# Side-chain swaps in an antibody Fv modelled against a bacterial histidine kinase

The surface covered by the antibody Fv was a mostly helical patch on a bacterial histidine kinase. It combined a charged stretch of aspartates and arginine with a hydrophobic group of leucine, valine, isoleucine and tyrosine side chains.

Target sequence: MIVEFDRDLQDVLPRYLRGRQEDLGYLQLALTRKDFPSIEKISKRVADTAQKIGMTNLADIAKELVEHSMEHRQEECEAQVVKMRDFLTTVRPKFV

Starting Fv: VH: QVQLVQSGAELKKPGSSVKVSCKASGYTSSILTINWVKQAPGQGLEWIGRIIRLFEAAHYNQDFKDKATLTVDKSTNTAYMELSSLRSEDTAVYYCARSYKMILTDWGQGTLVTVSS VL: DIQMTQSPSTLSASVGDRVTITCKASENIDKYLSWYQQKPGKAPKLLIYGASNLQTGVPSRFSGSGSGTDFTLTISSLQPDDFATYYCGQDKTTPLTFGQGTKVEVK

Co-folded model of the target and the binder:
């Protein structure tokens, strides 16, 4: 998946994406423990930062994860975490 | 419209340090990239580096990595450049400039730093 | 680092003259080239970006052309307000680098 970004972001975006890989790991662990407070906290951070940099696909995935975690919807949270993993695995930044 | 207002002129002794501020106003984007540019007397323009507010992430021209430190205060929307171990060749006007797609679109008024014994 | 070379270093001209300034990059920078105007005691002002795009509020007598390594700034009919120093700058890669400047002065 190709996603366009402001060229100013060339130096920071790889580090940002690595941070999201770490968040994915914490989310997967929190899912196994049904730790919905942690899922909510992490997903809010992901949604906020993704929206600010214009990574709307990730922001939307994370916003739904926030909502499902607040309602303790285990299966729905698991589905959103799979979507997040798939996005992070396939995203290819294009700097414009 | 974006306005960049820099702190006033500085007269410094060799070996000291100086911190120049650049306050951005009229800017509503969560991403703000502030670049710093040196212009020595009678000379051209030399890029020092840039800082991206959202990430507080600085990138430096290799020539300045041991001279300049870039920071940002997100609460006041103010970028800072600190120059360390000042020498006479650091005498210059220093500009901050906002970039969009790496283009330097808006410039502060400049800050003269004079290093004199 | 990408070296930017401007010519001429100084240019004497009269109001009404067509002025041409050239800028050469040491390697291909596609169209990632901007032109700046600077008057004494003032900050640089962006005139042209992307080699040929006129910044908002810049008079239409200014134009830019070129791609790759060779670029030109043209002032079709020089006005009194145009006596200044002009810089090219590349923004393809960091570090951003600039030409040495061209001073346009009264003949």
């Amino acid at each position: 998946m190709i996603v366009e970004f402001d060229r100013d972001l060339q130096d920071v975006l790889p580090r940002y994406l690595r941070g999201r890989q770490e968040d994915l790991g914490y989310l997967q662990l929190a899912l196994t423990r049904k730790d919905f407070p942690s899922i909510e906290k992490i997903s809010k951070r992901v949604a906020d930062t993704a929206q600010k940099i214009g990574m709307t696909n990730l922001a939307d995935i994370a916003k739904e994860l926030v909502e499902h975690s607040m309602e303790h919807r285990q299966e729905e949270c698991e589905a959103q975490v799979v979507k997040m993993r798939d996005f992070l695995t396939t995203v290819r930044p294009k700097f414009v | 419209q974006v306005q960049l207002v820099q702190s006033g002129a500085e007269l410094k002794k060799p070996g000291s340090s100086v911190k120049v501020s650049c306050k951005a106003s009229g800017y509503t984007s969560s991403i703000l990239t502030i670049n710093w540019v040196k212009q020595a007397p009678g000379q051209g323009l030399e890029w020092i580096g840039r800082i991206i507010r959202l990430f507080e992430a600085a990138h430096y021209n290799q020539d300045f990595k041991d001279k300049a430190t870039l920071t940002v205060d997100k609460s006041t929307n103010t970028a800072y450049m600190e120059l360390s171990s000042l020498r006479s060749e650091d005498t210059a006007v220093y500009y901050c400039a906002r970039s969009y797609k790496m283009i330097l679109t808006d410039w502060g008024q400049g800050t003269l730093v004079t290093v004199s014994s | 680092d990408i070296q930017m070379t401007q010519s001429p270093s100084t240019l004497s001209a009269s109001v009404g003259d067509r002025v041409t300034i050239t800028c050469k990059a040491s390697e291909n920078i596609d169209k990632y080239l901007s032109w700046y105007q600077q008057k004494p005691g003032k900050a640089p002002k962006l005139l042209i970006y992307g080699a040929s795009n006129l910044q908002t509020g810049v008079p239409s007598r200014f134009s830019g052309s070129g791609s790759g390594t060779d670029f030109t700034l043209t002032i079709s009919s020089l006005q009194p307000d145009d006596f200044a120093t002009y810089y090219c700058g590349q923004d393809k890669t960091t570090p951003l680098t600039f030409g040495q400047g061209t001073k346009v002065e009264v003949k």

All structures and binding changes described here were computed predictions, not measurements. Binder residues carry the prefix H: (heavy chain) or L: (light chain), target residues carry none, and numbering is sequential along each chain. Each design was made from the working design, the best found up to that point.

## Design 1: H:S99→D/L:D91→S

H:S99, in CDR-H3, hydrogen-bonded to target D8, while L:D91, in CDR-L3, held R7 through a salt bridge and a backbone hydrogen bond. Once they were swapped for aspartate and serine, respectively, the predicted interaction was severely undermined. The Fv could not be placed reliably. A carboxylate beside D8 and the loss of one beside R7 were both plausible causes.

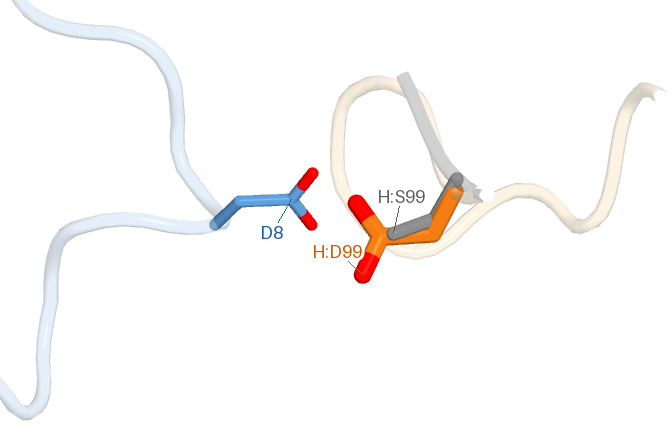
H:S99→D laid onto the earlier design's pose near D8, with the old side chain gray, the new one orange and the target blue. In every panel, a dashed line is a polar contact in that particular model; the text counts only contacts that most of the models share.

## Design 2: H:L54→Y/H:K101→W

Aromatic rings replaced H:L54, which lay against K52 from CDR-H2, and H:K101, a CDR-H3 residue that touched V96 and hydrogen-bonded through its backbone to D6 and R7. The double swap greatly compromised predicted affinity. No dependable complex emerged, so crowding by either larger side chain remained a conjecture.

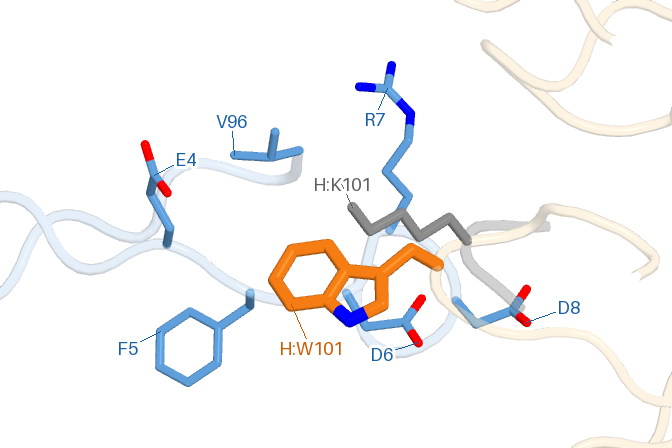
H:K101→W with target residues including D6, R7, D8 and V96.

## Design 3: H:S30→G/L:D91→K

H:S30, in CDR-H1, touched K52 and hydrogen-bonded to its backbone, and L:D91 paired with R7. Glycine and lysine at these positions were expected to lower affinity sharply. The binding geometry was left uncertain. Reversing the charge opposite R7 could have turned attraction into repulsion, although glycine also removed a hydroxyl and may have loosened its loop.

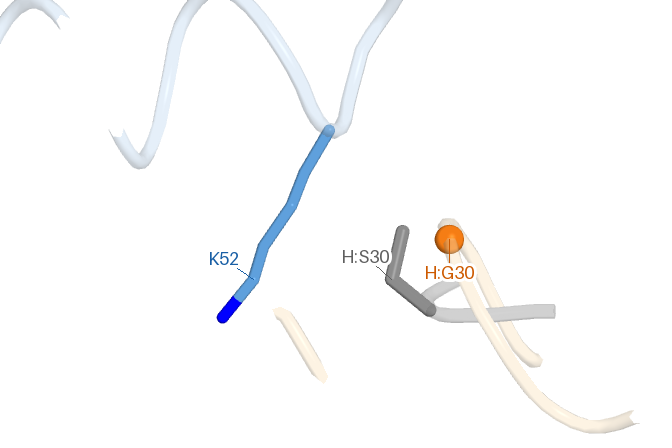
H:S30→G beside target K52.

## Design 4: H:I31→R/H:S99→P

Arginine replaced H:I31, a CDR-H1 residue resting on the hydrophobic L9 and I53, and proline replaced H:S99, a hydrogen-bond partner of D8. According to the model, the pair likely diminished binding by a wide margin. There was no trustworthy pose to inspect. A charge among nonpolar groups could have been costly, as could proline, which restricts the backbone and cannot donate a hydrogen bond.

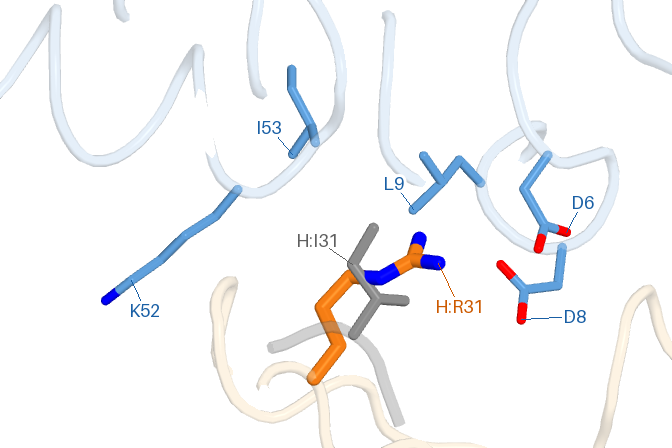
H:I31→R with target D6, D8, L9, K52 and I53.

## Design 5: H:A57→V/L:Y32→N

H:A57, in CDR-H2, only grazed V12 and R15, whereas L:Y32, in CDR-L1, lay against R7. The variant with valine and asparagine seemed, in the prediction, to bind far less strongly than the working design, which remained the starting Fv. Its placement was unresolved. Losing the ring beside R7 may have mattered, but could not be separated from the added bulk at H:57.

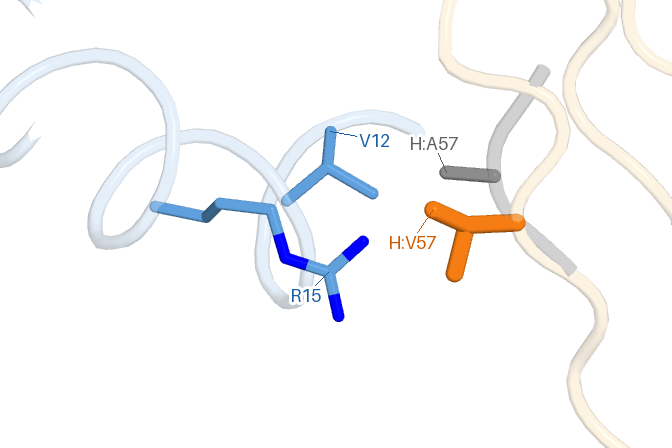
H:A57→V near target V12 and R15.

## Design 6: H:T33→V

H:T33, in CDR-H1, both touched D8 and hydrogen-bonded to it. Once valine took its place, the modelled interaction was strengthened, and this became the working design.

Valine, similar in shape but with a methyl in place of the hydroxyl, kept the contact and gave up the bond. The contacts did not explain the gain. The hydroxyl may have been dispensable because D8 had other polar partners in CDR-H2 and CDR-H3.

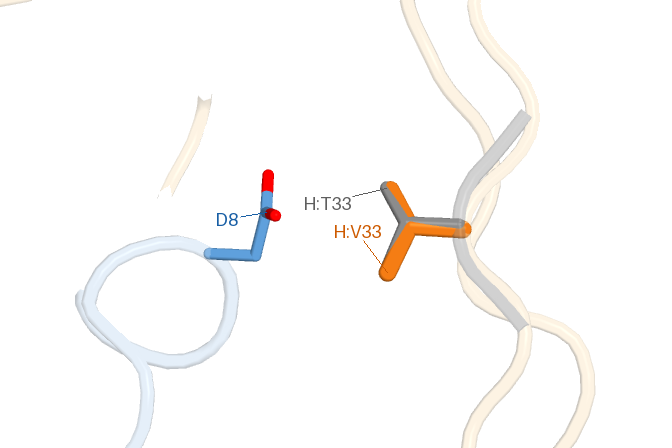
H:T33→V beside target D8.

## Design 7: H:M102→K

H:M102, in CDR-H3, lay against R7 and D8 and hydrogen-bonded to D8 through its backbone. The swap to lysine left predicted affinity about the same and was not carried forward. Lysine preserved these contacts while bringing a positive charge close to R7. Its long, flexible chain probably imitated methionine well enough for that charge to be tolerated.

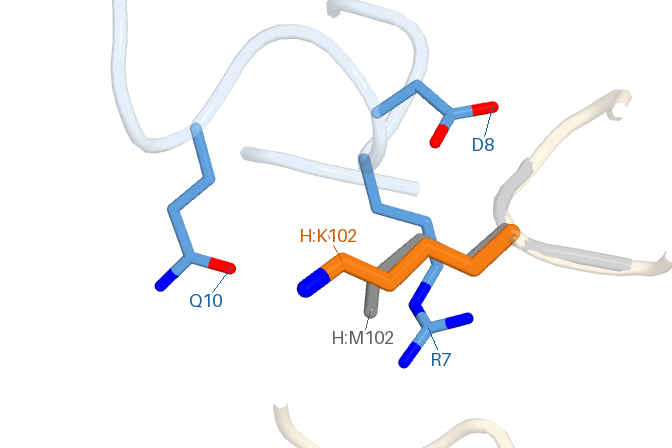
H:M102→K with target R7, D8 and Q10.

## Design 8: H:A57→F/L:Y32→D

H:A57 now made only glancing contact with V12, and L:Y32 still met R7. Phenylalanine and aspartate in their places were expected to lower affinity.

The new ring reached D11, V12 and R15, and the aspartate formed a salt bridge with R7, but the backbone hydrogen bond from L:K92 to R7 disappeared. The added contacts apparently failed to offset a disturbed hold on R7, a poor fit of the ring, or both.

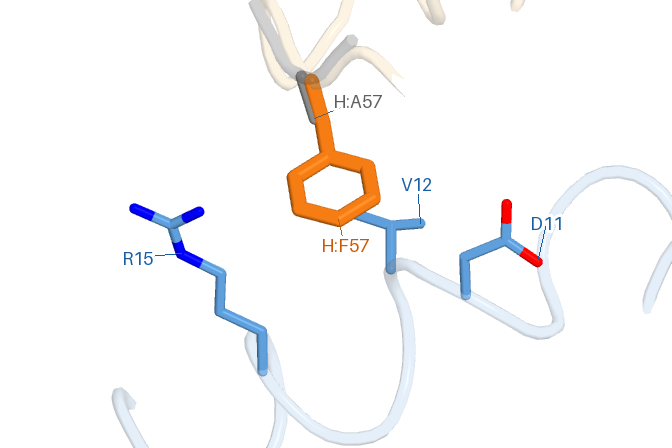
H:A57→F with target D11, V12 and R15.

## Design 9: H:L54→I/H:F55→Y

These swaps altered neighbours in CDR-H2: H:L54, which touched K52, and H:F55, which sat against V12, Y16 and I53. From what the model indicated, they likely diminished binding greatly. Both new residues kept the same partners, so the contacts offered no explanation. Isoleucine's branching near the backbone or tyrosine's hydroxyl on a hydrophobic patch might have been responsible.

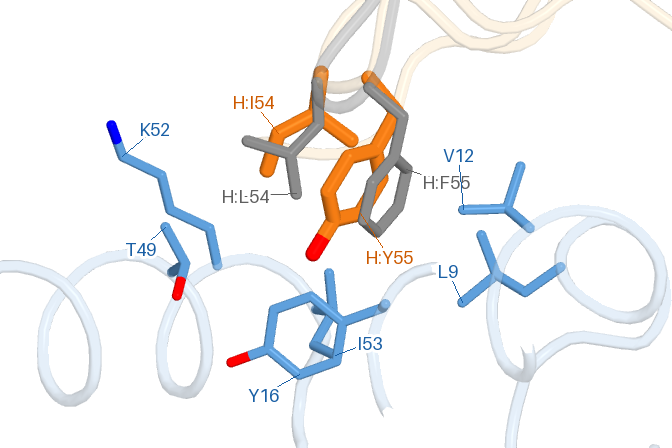
H:L54→I/H:F55→Y with target residues including V12, Y16, K52 and I53.

## Design 10: H:R50→K/H:Y100→Q

H:R50, in CDR-H2, formed salt bridges with D8 and D11, pressed against D8 and hydrogen-bonded to its backbone. H:Y100, in CDR-H3, merely brushed D6 and D8. The variant with lysine and glutamine appeared in the model to bind more strongly, and both swaps joined the working design.

Lysine retained the salt bridge and hydrogen bond to D8 but lost the close packing and the D11 bridge, while glutamine stayed peripheral. Pairing with D11 thus seemed unnecessary, although no new contact accounted for the gain and neither swap could be credited alone.

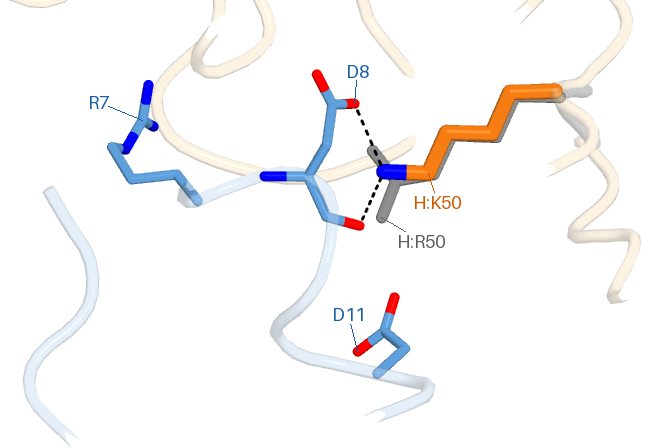
H:R50→K with target R7, D8 and D11.

## Design 11: H:H59→Y/H:K101→H

H:H59, in CDR-H2, touched D11. H:K101 touched V96, and its backbone now hydrogen-bonded to D6, R7 and D8. Once tyrosine and histidine were introduced, the predicted interaction was strengthened, and both were carried forward.

Tyrosine contacted V12 as well as D11 and hydrogen-bonded to the V12 backbone. Histidine kept lysine's contacts, settled against D6 and added a hydrogen bond to the V96 backbone. Either or both may have helped, since each combined a ring for packing with a polar group that reached the target's main chain.

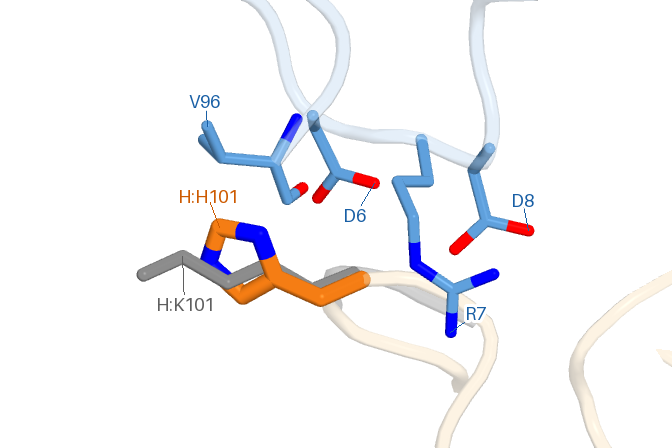
H:K101→H with target D6, R7, D8 and V96.

## Design 12: H:M102→Y/L:Y32→W

Both original residues lay against R7, and H:M102 also touched D8 and bonded to it through the backbone. The swap to tyrosine and tryptophan compromised computed affinity. The same contacts persisted, leaving the cause unclear; two enlarged side chains may have fitted less comfortably around one arginine.

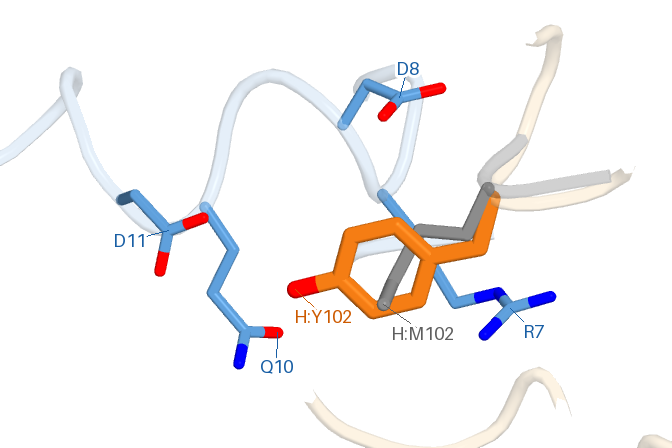
H:M102→Y with target R7, D8, Q10 and D11.

## Design 13: H:L54→Y/L:K92→D

H:L54 rested on K52, while L:K92, in CDR-L3, now only skimmed R7. Tyrosine and aspartate at these sites were expected to lower affinity. Tyrosine still met K52, and aspartate stayed marginal to R7, forming no salt bridge despite its complementary charge. The contacts did not reveal which swap was costly.

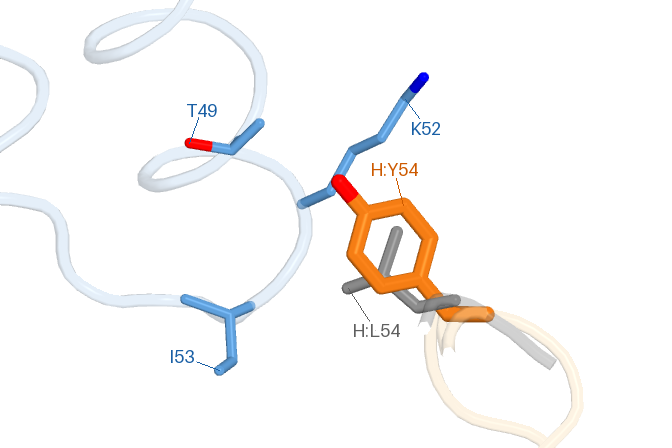
H:L54→Y with target T49, K52 and I53.

## Design 14: H:F55→I/H:M102→R

Isoleucine replaced H:F55, which covered V12, Y16 and I53 and now made a backbone hydrogen bond to R15. Arginine replaced H:M102 beside R7 and D8. By the model's account, the pair likely diminished binding.

Isoleucine retained only I53, while H:S30 lost K52 and H:I31 lost L9. Arginine kept methionine's contacts, with its charge near R7. It and H:K50 gained salt bridges to D11, and H:A57 closed on V12. These additions apparently could not compensate for thinner coverage of the hydrophobic patch.

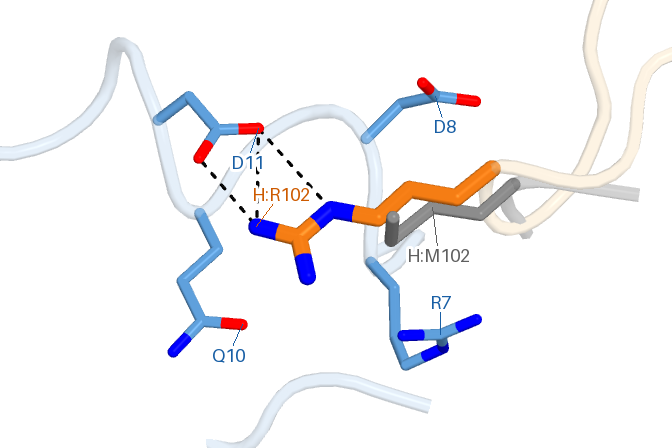
H:M102→R with target R7, D8, Q10 and D11.

## Design 15: H:F55→L

Leucine alone replaced H:F55, the partner of V12, R15, Y16 and I53. This variant seemed, as modelled, to bind less strongly than the working design.

Leucine kept only Y16, and H:I31 traded L9 for D6. H:K50 again bridged to D11, and H:A57 met V12. The isolated swap suggested that hydrophobicity was insufficient here, and that the breadth of the phenyl ring was needed to span the patch.

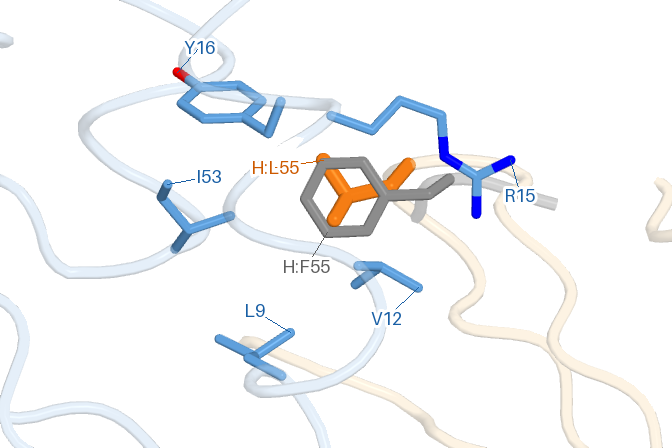
H:F55→L with target L9, V12, R15, Y16 and I53.

## Design 16: H:A57→L/H:Y59→F

H:A57 lay at the fringe of V12 and R15, and H:Y59 contacted D11 and V12, hydrogen-bonding to the latter's backbone. Once leucine and phenylalanine were installed, the predicted interaction was undermined.

Leucine reached V12, but phenylalanine lost both the contact and the bond with V12, retaining only D11. This was consistent with a useful role for the tyrosine hydroxyl, although the larger residue at H:57 may have contributed.

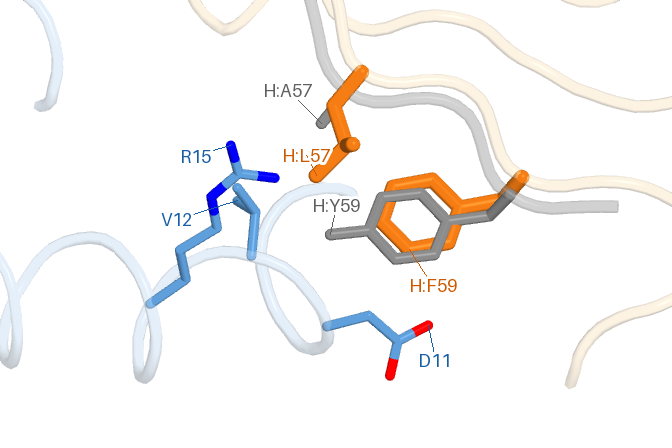
H:A57→L/H:Y59→F with target D11, V12 and R15.

## Design 17: H:F55→E

Glutamate replaced the H:F55 ring that spanned V12, Y16 and I53. The swap severely compromised predicted affinity. Only the V12 contact survived, and the backbone bond to R15 was lost. Beyond removing the ring, the swap probably imposed the cost of drawing a carboxylate out of water onto a nonpolar surface.

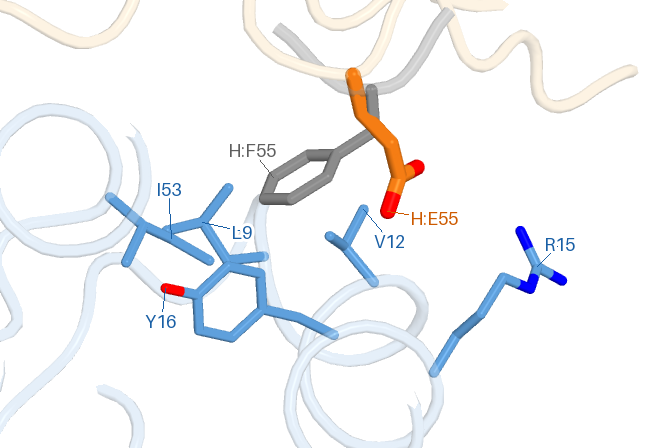
H:F55→E with target L9, V12, R15, Y16 and I53.

## The combined swaps: H:T33→V/H:R50→K/H:H59→Y/H:Y100→Q/H:K101→H

Design 11 was the best overall, incorporating the swaps of designs 6 and 10. Its interface was modelled with confidence, and its predicted binding was far better than that of the starting Fv.

Final Fv: VH: QVQLVQSGAELKKPGSSVKVSCKASGYTSSILVINWVKQAPGQGLEWIGKIIRLFEAAYYNQDFKDKATLTVDKSTNTAYMELSSLRSEDTAVYYCARSQHMILTDWGQGTLVTVSS VL: DIQMTQSPSTLSASVGDRVTITCKASENIDKYLSWYQQKPGKAPKLLIYGASNLQTGVPSRFSGSGSGTDFTLTISSLQPDDFATYYCGQDKTTPLTFGQGTKVEVK

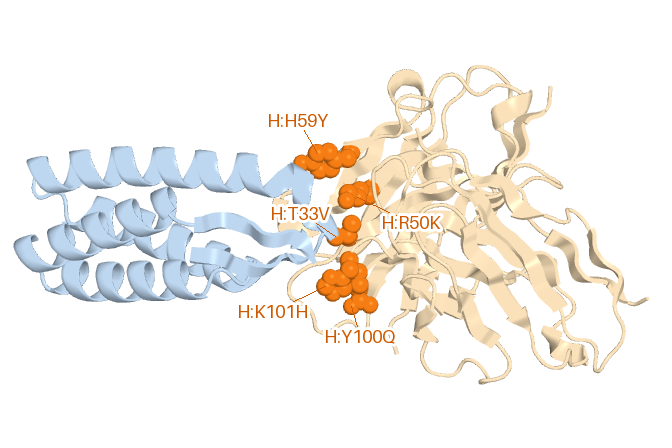
The whole final complex, with the target pale blue, the binder pale orange and the side chains that differ from the start as orange spheres.

On the hydrophobic patch, the predictions favored phenylalanine at H:55 over leucine and especially glutamate, with H:I31 and H:I52 covering L9 and V12 alongside it. H:S30 and H:L54 met the adjacent K52. On the charged stretch, they favored surrounding D8 with a small nonpolar residue at H:33, a positive one at H:50, serine at H:99 and the CDR-H3 backbone, while L:Y32 and the acidic L:D91 held R7. Hydrogen-bonding rings at H:59 and H:101 were favored as a pair, and H:102 accepted a flexible methionine or lysine.

The predictions argued against shrinking or charging H:55. Designs that enlarged H:A57 or replaced H:L54, H:S99, L:Y32 or L:D91 also fared worse, although always with a second swap present. Extra salt bridges did not rescue designs that disturbed existing contacts, and the favored binder kept its phenyl ring on the hydrophobic patch while adding hydrogen bonds to the target's backbone.